# Nanobody design against a glutaredoxin domain-containing protein

Target, a glutaredoxin domain-containing protein or one domain of it: MTKPIKVKMFTKTVCPTCKIAKHQLSFLPVDVDIEEINIETSDEIFTATVIDTDFGGHKSKDFNAQDYLTDVLESMSTPTFEFESGRIVRGFEMGEIAEELGL

Starting nanobody (VHH): QVQLVQSGGGLVQAGGSLRLSCAASVRHIQFGVMGWYRQAPGKQRELVADISSRGSTNYADSGKGRFTISRDNAKNTVYLQMNRLKPEDTAVYYCHAVPAGVWATPAWGQGTQVTVSS

Predicted starting complex, target first:
Amino acid sequence: MTKPIKVKMFTKTVCPTCKIAKHQLSFLPVDVDIEEINIETSDEIFTATVIDTDFGGHKSKDFNAQDYLTDVLESMSTPTFEFESGRIVRGFEMGEIAEELGL
Amino acid sequence: QVQLVQSGGGLVQAGGSLRLSCAASVRHIQFGVMGWYRQAPGKQRELVADISSRGSTNYADSGKGRFTISRDNAKNTVYLQMNRLKPEDTAVYYCHAVPAGVWATPAWGQGTQVTVSS
């Protein structure tokens, strides 16, 4: 048995491409577990590693969903996909997604 | 597993220069932070410099003004330019990278020896 491949999918309230993406991904021969995060309505806090300019090295910093998308994932697009592997796909780029999924 | 492959290093006379390079084995992983650490015999590993994906840098005092960190995001490669090297810079240098996002697992390079002779 293989576990579903986990992916965070960053969306916004009006996002026709997001609907298309979810539909097309559901037909793939690989189980994908999509956690949808609406950047406009989510109250989830994302903790990411940033440079610690005061003490050197790294520190954790909290981000709301909007700032996480723009500042950590460096994306101006919805949908944006963050895979458990650390791969980030900006926009609905099926070629990149298929590559990540081994298709 | 992401692998970081280092190159550069070697033996150089005091006052000389070296450039270290470190490339990720895959190009599609986004790294939020890349950097360099060093470890001299009998000492703890210490930060030398790090750099964010957007170019913000942080330097340890020991190399400040002599060392320059840079990165090429398209190649997932980080560089350390070391100028005016001193015998005290002799150490094994390790590159370090942290993937962006909440699933970050840091990766380390294999290490490269830098030896500065007087």
């Amino acid at each position: 048995m293989t576990k579903p491949i986990k992916v965070k999918m960053f969306t916004k309230t009006v996002c026709p491409t997001c609907k298309i993406a979810k539909h097309q991904l559901s037909f793939l021969p690989v189980d994908v577990d999509i956690e949808e995060i609406n950047i406009e309505t989510s109250d989830e806090i994302f903790t990411a590693t940033v440079i610690d300019t005061d003490f050197g090295g790294h520190k954790s910093k909290d981000f709301n969903a909007q700032d996480y998308l723009t500042d950590v994932l460096e994306s101006m697009s919805t949908p944006t996909f963050e895979f458990e592997s650390g791969r980030i796909v900006r926009g609905f780029e099926m070629g990149e997604i298929a590559e990540e999924l081994g298709l | 597993q992401v692998q970081l492959v280092q190159s550069g290093g070697g033996l150089v006379q005091a006052g000389g220069s070296l450039r270290l390079s470190c490339a990720a084995s895959v190009r599609h992983i986004q790294f939020g932070v890349m950097g360099w650490y060093r470890q001299a015999p009998g000492k703890q590993r210490e930060l030398v410099a790090d750099i964010s994906s957007r170019g913000s840098t942080n330097y340890a005092d020991s190399g400040k003004g002599r060392f320059t960190i840079s990165r090429d995001n398209a190649k997932n490669t980080v560089y350390l330019q070391m100028n005016r090297l001193k015998p005290e810079d002799t150490a094994v240098y390790y590159c370090h990278a942290v993937p962006a996002g909440v699933w970050a697992t840091p990766a380390w390079g294999q290490g490269t020896q830098v030896t500065v002779s007087s």

The site lies mainly on the target's strands and a neighbouring helix. The binder's CDR1 starts against target G86 to I88, CDR2 meets target I51 and E74, and CDR3 reaches target K8, Y68 and E82. Numbering is sequential along each chain, with no antibody scheme. Every structure and every effect on binding here comes from computation, not experiment.

## 1. I29V and S53A

The model rates this pair less likely to bind than the start. I29 in CDR1 rests on target G86 and R87, and S53 in CDR2 hydrogen-bonds to target E74. Valine is shorter and alanine lacks the hydroxyl; either could matter, as no reliable pose emerges.

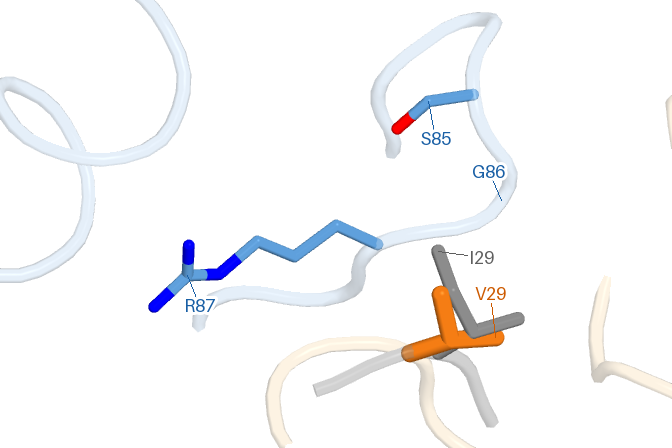
I29V beside target S85, G86 and R87, with the old side chain gray, the new one orange and the target blue. These views use one predicted model apiece and draw its polar contacts as dashes; some don't hold up in repeat predictions, and the text doesn't count them.

## 2. S53R and A100P

Binding again looks less likely to the model. Arginine could in principle pair with target E74, but is far longer than serine. Proline stiffens CDR3 where A100 grazes target V72, E82 and I88. The uncertain pose cannot separate the two.

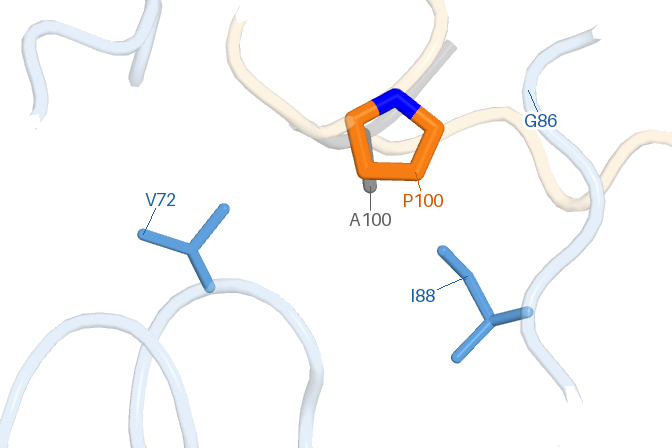
A100P near target V72, G86 and I88.

## 3. I29Y

Tyrosine alone lowers the modelled chance of binding. Isoleucine's fit against target G86 and R87 gives way to an unsettled pose, suggesting that a ring is hard to accommodate here.

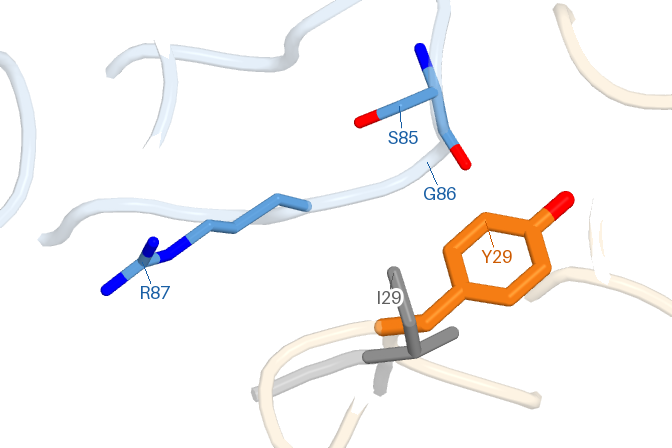
I29Y with target S85, G86 and R87.

## 4. H28Y, I51L and R54Y

This variant is less likely to bind, by the model, and has no dependable pose. Binder H28 lies on target R87, while binder I51 only brushes target I51. R54 in CDR2 hydrogen-bonds to the target's T70 backbone and lies against E74, so tyrosine removes a positive charge beside an acid. No swap can be singled out.

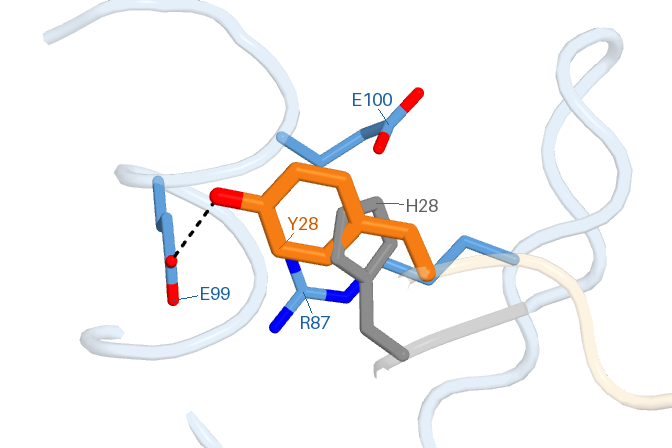
H28Y near target R87, E99 and E100.

## 5. G101A

One added methyl makes predicted binding less likely. G101 in CDR3 sits close to target Y68, V72, L73 and E82. The alanine variant cannot be placed reliably, perhaps because the loop needs glycine's small size or backbone freedom.

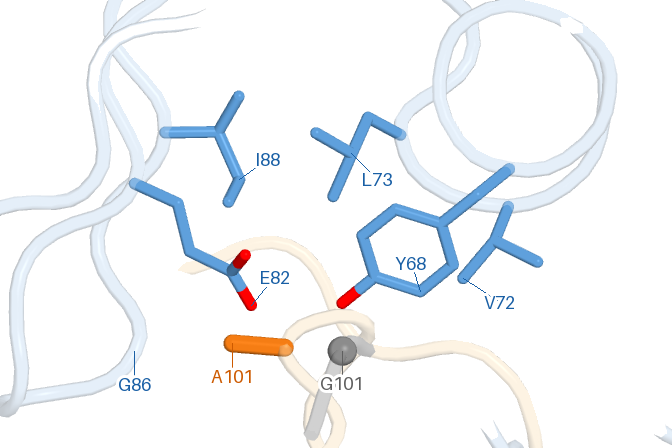
G101A among target Y68, V72, L73, E82, G86 and I88.

## 6. N58K and G101L

The model finds this pair less likely to bind. Lysine puts a long, charged chain where CDR2's N58 meets target I51 and G56. Leucine may repeat alanine's problem at 101, though no firm pose shows it.

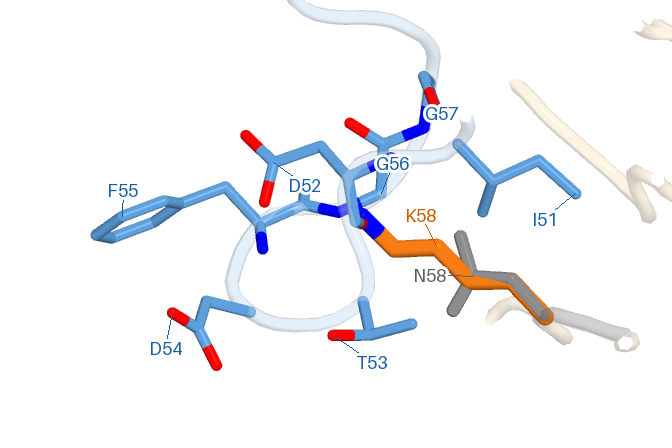
N58K laid onto the earlier pose, near target I51 through G57.

## 7. I29F

Predicted odds of binding fall, and the start remains the working design. Phenylalanine also leaves no clear pose in place of the contact with target G86 and R87, which points to ring bulk more than tyrosine's hydroxyl as the trouble.

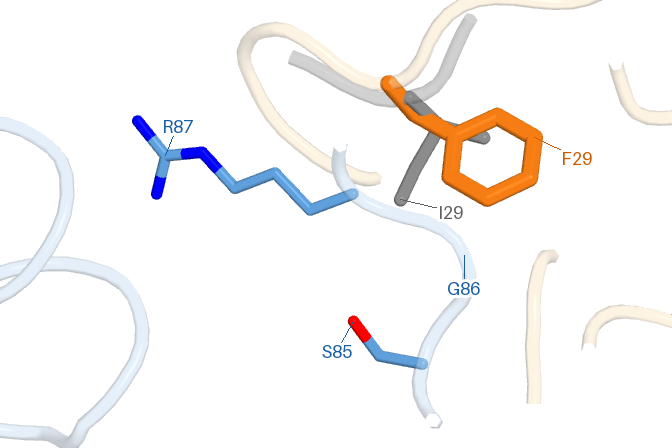
I29F next to target S85, G86 and R87.

## 8. P106E

By the model, this swap is more likely to bind, and it joins the working design. P106 in CDR3 has no lasting target contact, whereas glutamate just reaches target H58. Binder L47 gains contact with target G57, and binder H96 with H58. Binder V33, N58 and W103 lose target H58, I51 and V7, respectively. A polar partner for the histidine may help, as may releasing proline's constraint.

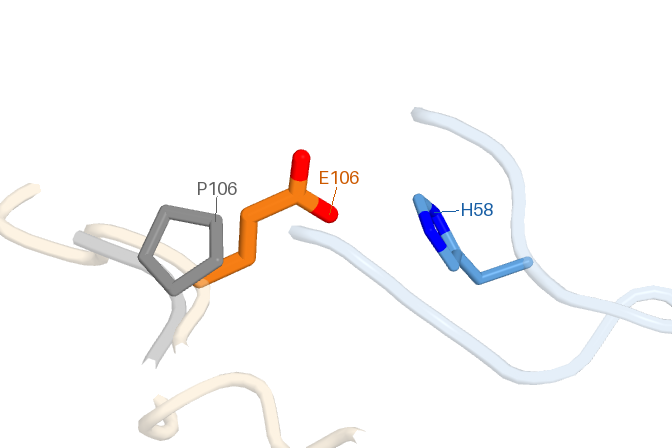
P106E beside target H58.

## 9. I29W and S53N

These swaps are far less likely to bind in the model and yield no trustworthy pose. Tryptophan is a still larger ring beside target G86 and R87, while asparagine alters the hydrogen-bond partner of target E74. Both may contribute.

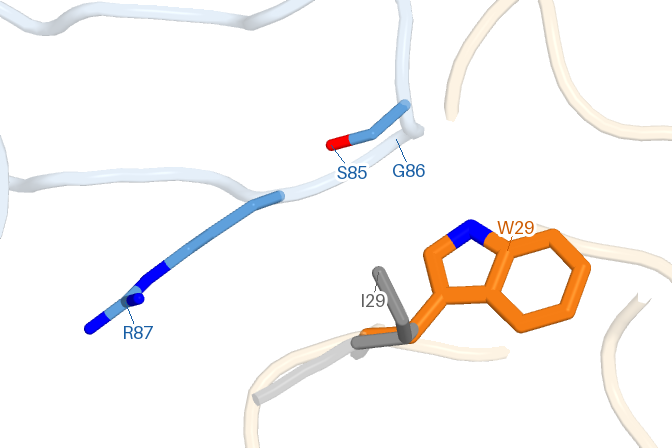
I29W with target S85, G86 and R87.

## 10. H28E and E106Q

The modelled likelihood of binding drops sharply. An acid at 28 might suit target R87, but target E99 is also nearby. Glutamine removes the charge next to target H58. With the pose unresolved, the cause stays open.

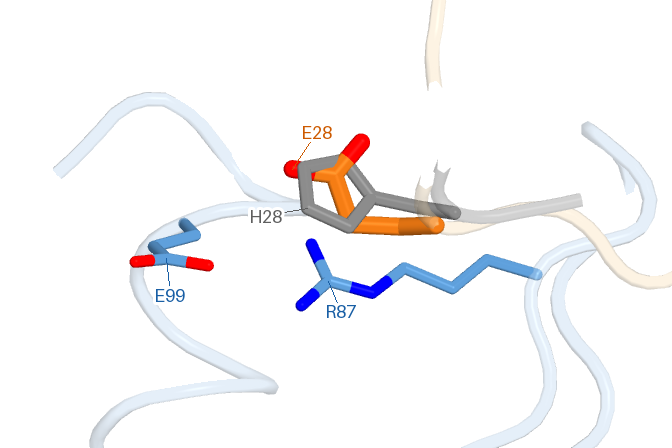
H28E near target R87 and E99.

## 11. S56I and H96L

The model judges this pair far more likely to bind, and both swaps are kept. At 56 in CDR2, isoleucine retains serine's light touch on target I51 and adds one on T53. At 96 in CDR3, leucine sits more loosely against target H58 than histidine does. Binder V33 regains target H58, and W103 regains V7. The more hydrophobic side chains may seat the binder better, but these modest changes do not fully explain so large a gain.

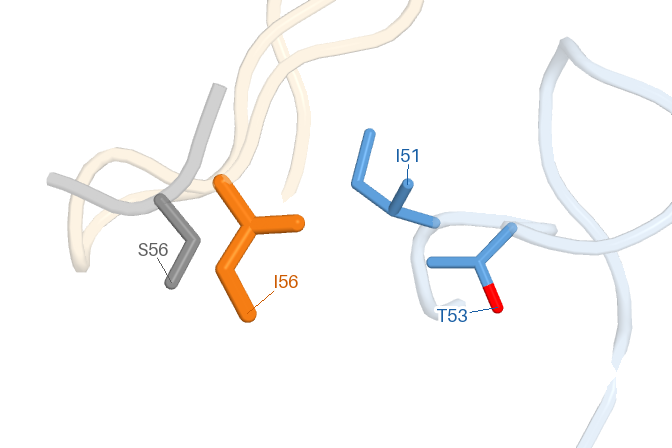
S56I beside target I51 and T53.

## 12. S53W and G101L

Binding becomes much less likely by the model, with no credible pose. Tryptophan puts a large ring where serine bonds to target E74. Leucine again adds bulk at 101, whose target neighbours now include T47 and A48.

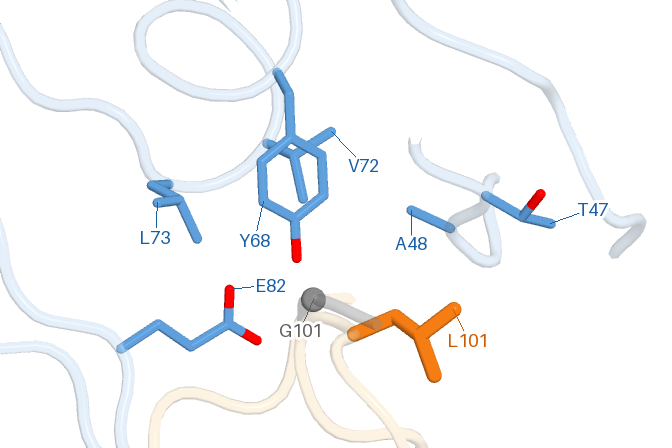
G101L among target T47, A48, Y68, V72, L73 and E82.

## 13. S53Q and E106V

This pair is predicted to be far less likely to bind. Glutamine lengthens the donor facing target E74, and valine cannot hydrogen-bond to target H58 through its side chain. The pose is too uncertain to apportion the loss.

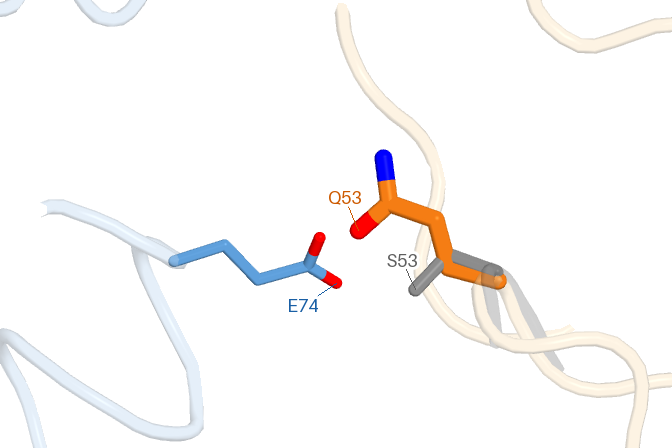
S53Q laid onto the earlier pose, beside target E74.

## 14. Q30E and P99G

The model's odds of binding rise, and the working design takes both swaps. Q30 in CDR1 has by now formed hydrogen bonds to target E74, R90 and the V72 backbone. Glutamate trades these for a salt bridge with R90 and stays against I88, while binder I29 gains target S85. Binder position 99 has no steady contact either way, but glycine may relax CDR3. The charge pairing is a plausible contributor, though not tested alone.

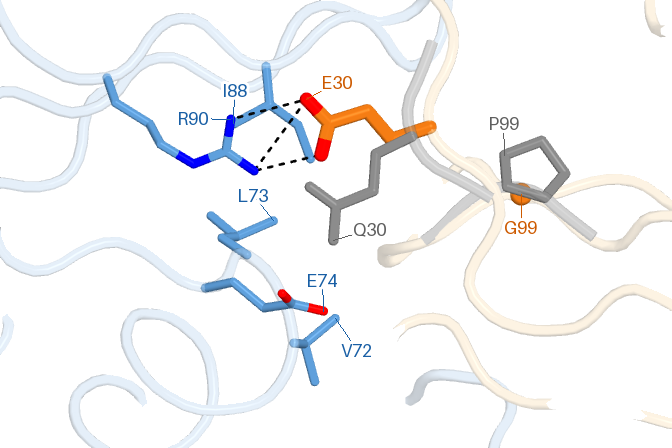
Q30E and P99G, with target V72, L73, E74, I88 and R90.

## 15. W103N and E106I

The result is far less likely to bind, by the model, and lacks a convincing pose. W103 in CDR3 spreads across target K6 to K8 and E82 to E84, an area asparagine is too small to cover. Isoleucine also forfeits the hydrogen bond that E106 now makes to target H58.

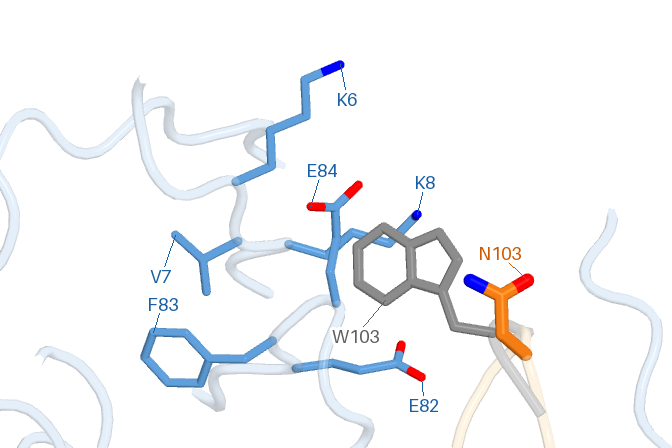
W103N against target K6, V7, K8, E82, F83 and E84.

## 16. I29V, S53H and A104G

Together these raise the predicted chance of binding, and all three are carried forward. Valine keeps target G86 but gives up S85 and R87, while binder E30 gains a backbone-to-backbone hydrogen bond with G86. Histidine preserves serine's hydrogen bond to target E74 and also lies against it. Position 104 in CDR3 makes no steady contact before or after, and binder N58 loses target G56. I29V also appears in step 1, so its effect may depend on its partners or the intervening swaps.

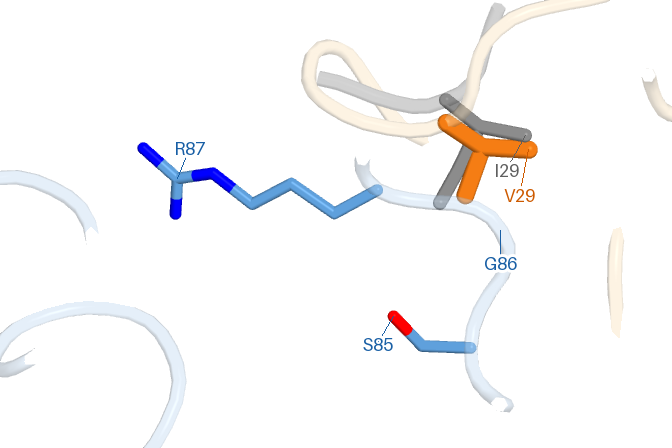
I29V with target S85, G86 and R87.

## 17. E30M and D50W

The model considers this variant much less likely to bind. Methionine has no steady contact, losing E30's links to target G86, I88 and R90. In CDR2, tryptophan keeps D50's contact with target I51 but not G57. Binder V33 and S52 also part from target H58 and I51, respectively. Lost charge and added bulk could both be responsible.

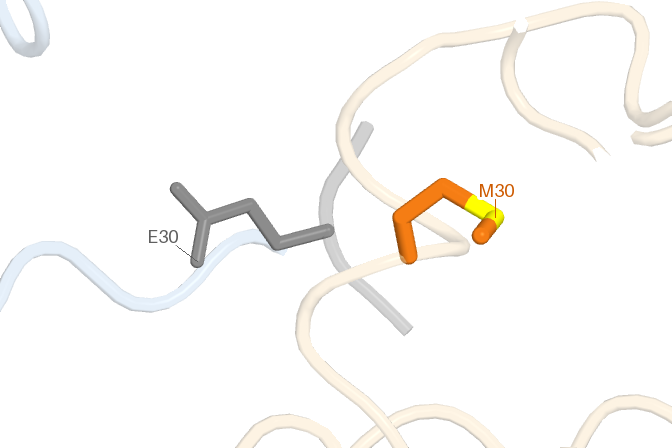
E30M with the old binder laid onto the new pose, where no target residue is close enough to draw.

## 18. D50N, S52F and V102L

Modelled binding is far less likely, and no pose holds up. Binder D50 and S52 both touch target I51; one loses its charge and the other gains a ring. V102 in CDR3 nestles against target K8, F46 and Y68, with backbone hydrogen bonds to Y68 and E82. Leucine might disturb that fit, but is not tested alone.

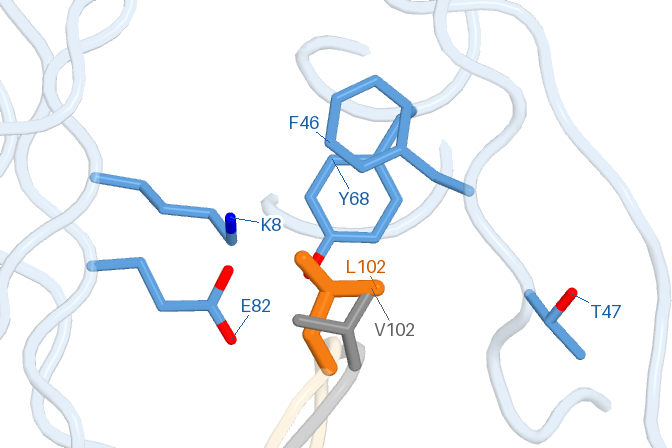
V102L among target K8, F46, T47, Y68 and E82.

## 19. A100S

The model finds binding about as likely as before, so the working design keeps alanine. Serine retains the faint contacts with target E82 and I88 and adds one with V72. Its hydroxyl finds no evident partner.

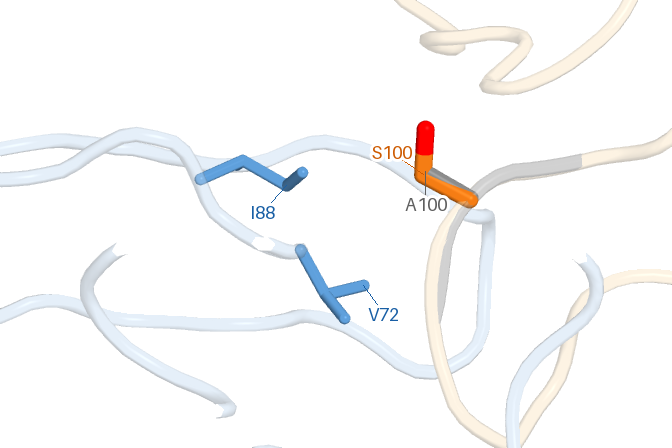
A100S near target V72 and I88.

## The resulting design

The best design comes from step 16 and carries I29V, Q30E, S53H, S56I, H96L, P99G, A104G and P106E. By the model it is far more likely to bind than the start, and its interface is predicted with confidence.

Final sequence: QVQLVQSGGGLVQAGGSLRLSCAASVRHVEFGVMGWYRQAPGKQRELVADISHRGITNYADSGKGRFTISRDNAKNTVYLQMNRLKPEDTAVYYCLAVGAGVWGTEAWGQGTQVTVSS

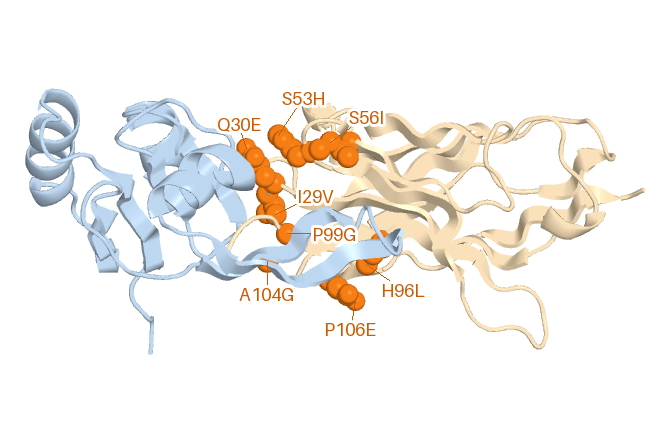
The final complex, with the target pale blue, the binder pale orange and the side chains changed from the start as orange spheres.

## What the predictions favor

In CDR3, the predictions favor a broad aromatic at 103 across target K6 to K8 and E82 to E84, a compact valine at 102 against F46 and Y68, and glycine at 101. Binder V33 and V98 add hydrophobic contact along target T49 to I51 and H58. Hydrophobic I56 and L96 are favored as a pair.

The polar contacts call for matched partners. Binder E30 pairs with target R90, E106 hydrogen-bonds to target H58, and H28 to target E99. Binder H53 and R54 engage target E74 through a hydrogen bond and a salt bridge, respectively. Position 29 suits a branched aliphatic side chain beside target G86.

The clearest things to avoid, each seen in single swaps, are aromatic rings at 29 and even a methyl at 101. Replacing E30, W103 or E106, or enlarging 50 or 52, also goes with much poorer predictions, though only in combination with other swaps.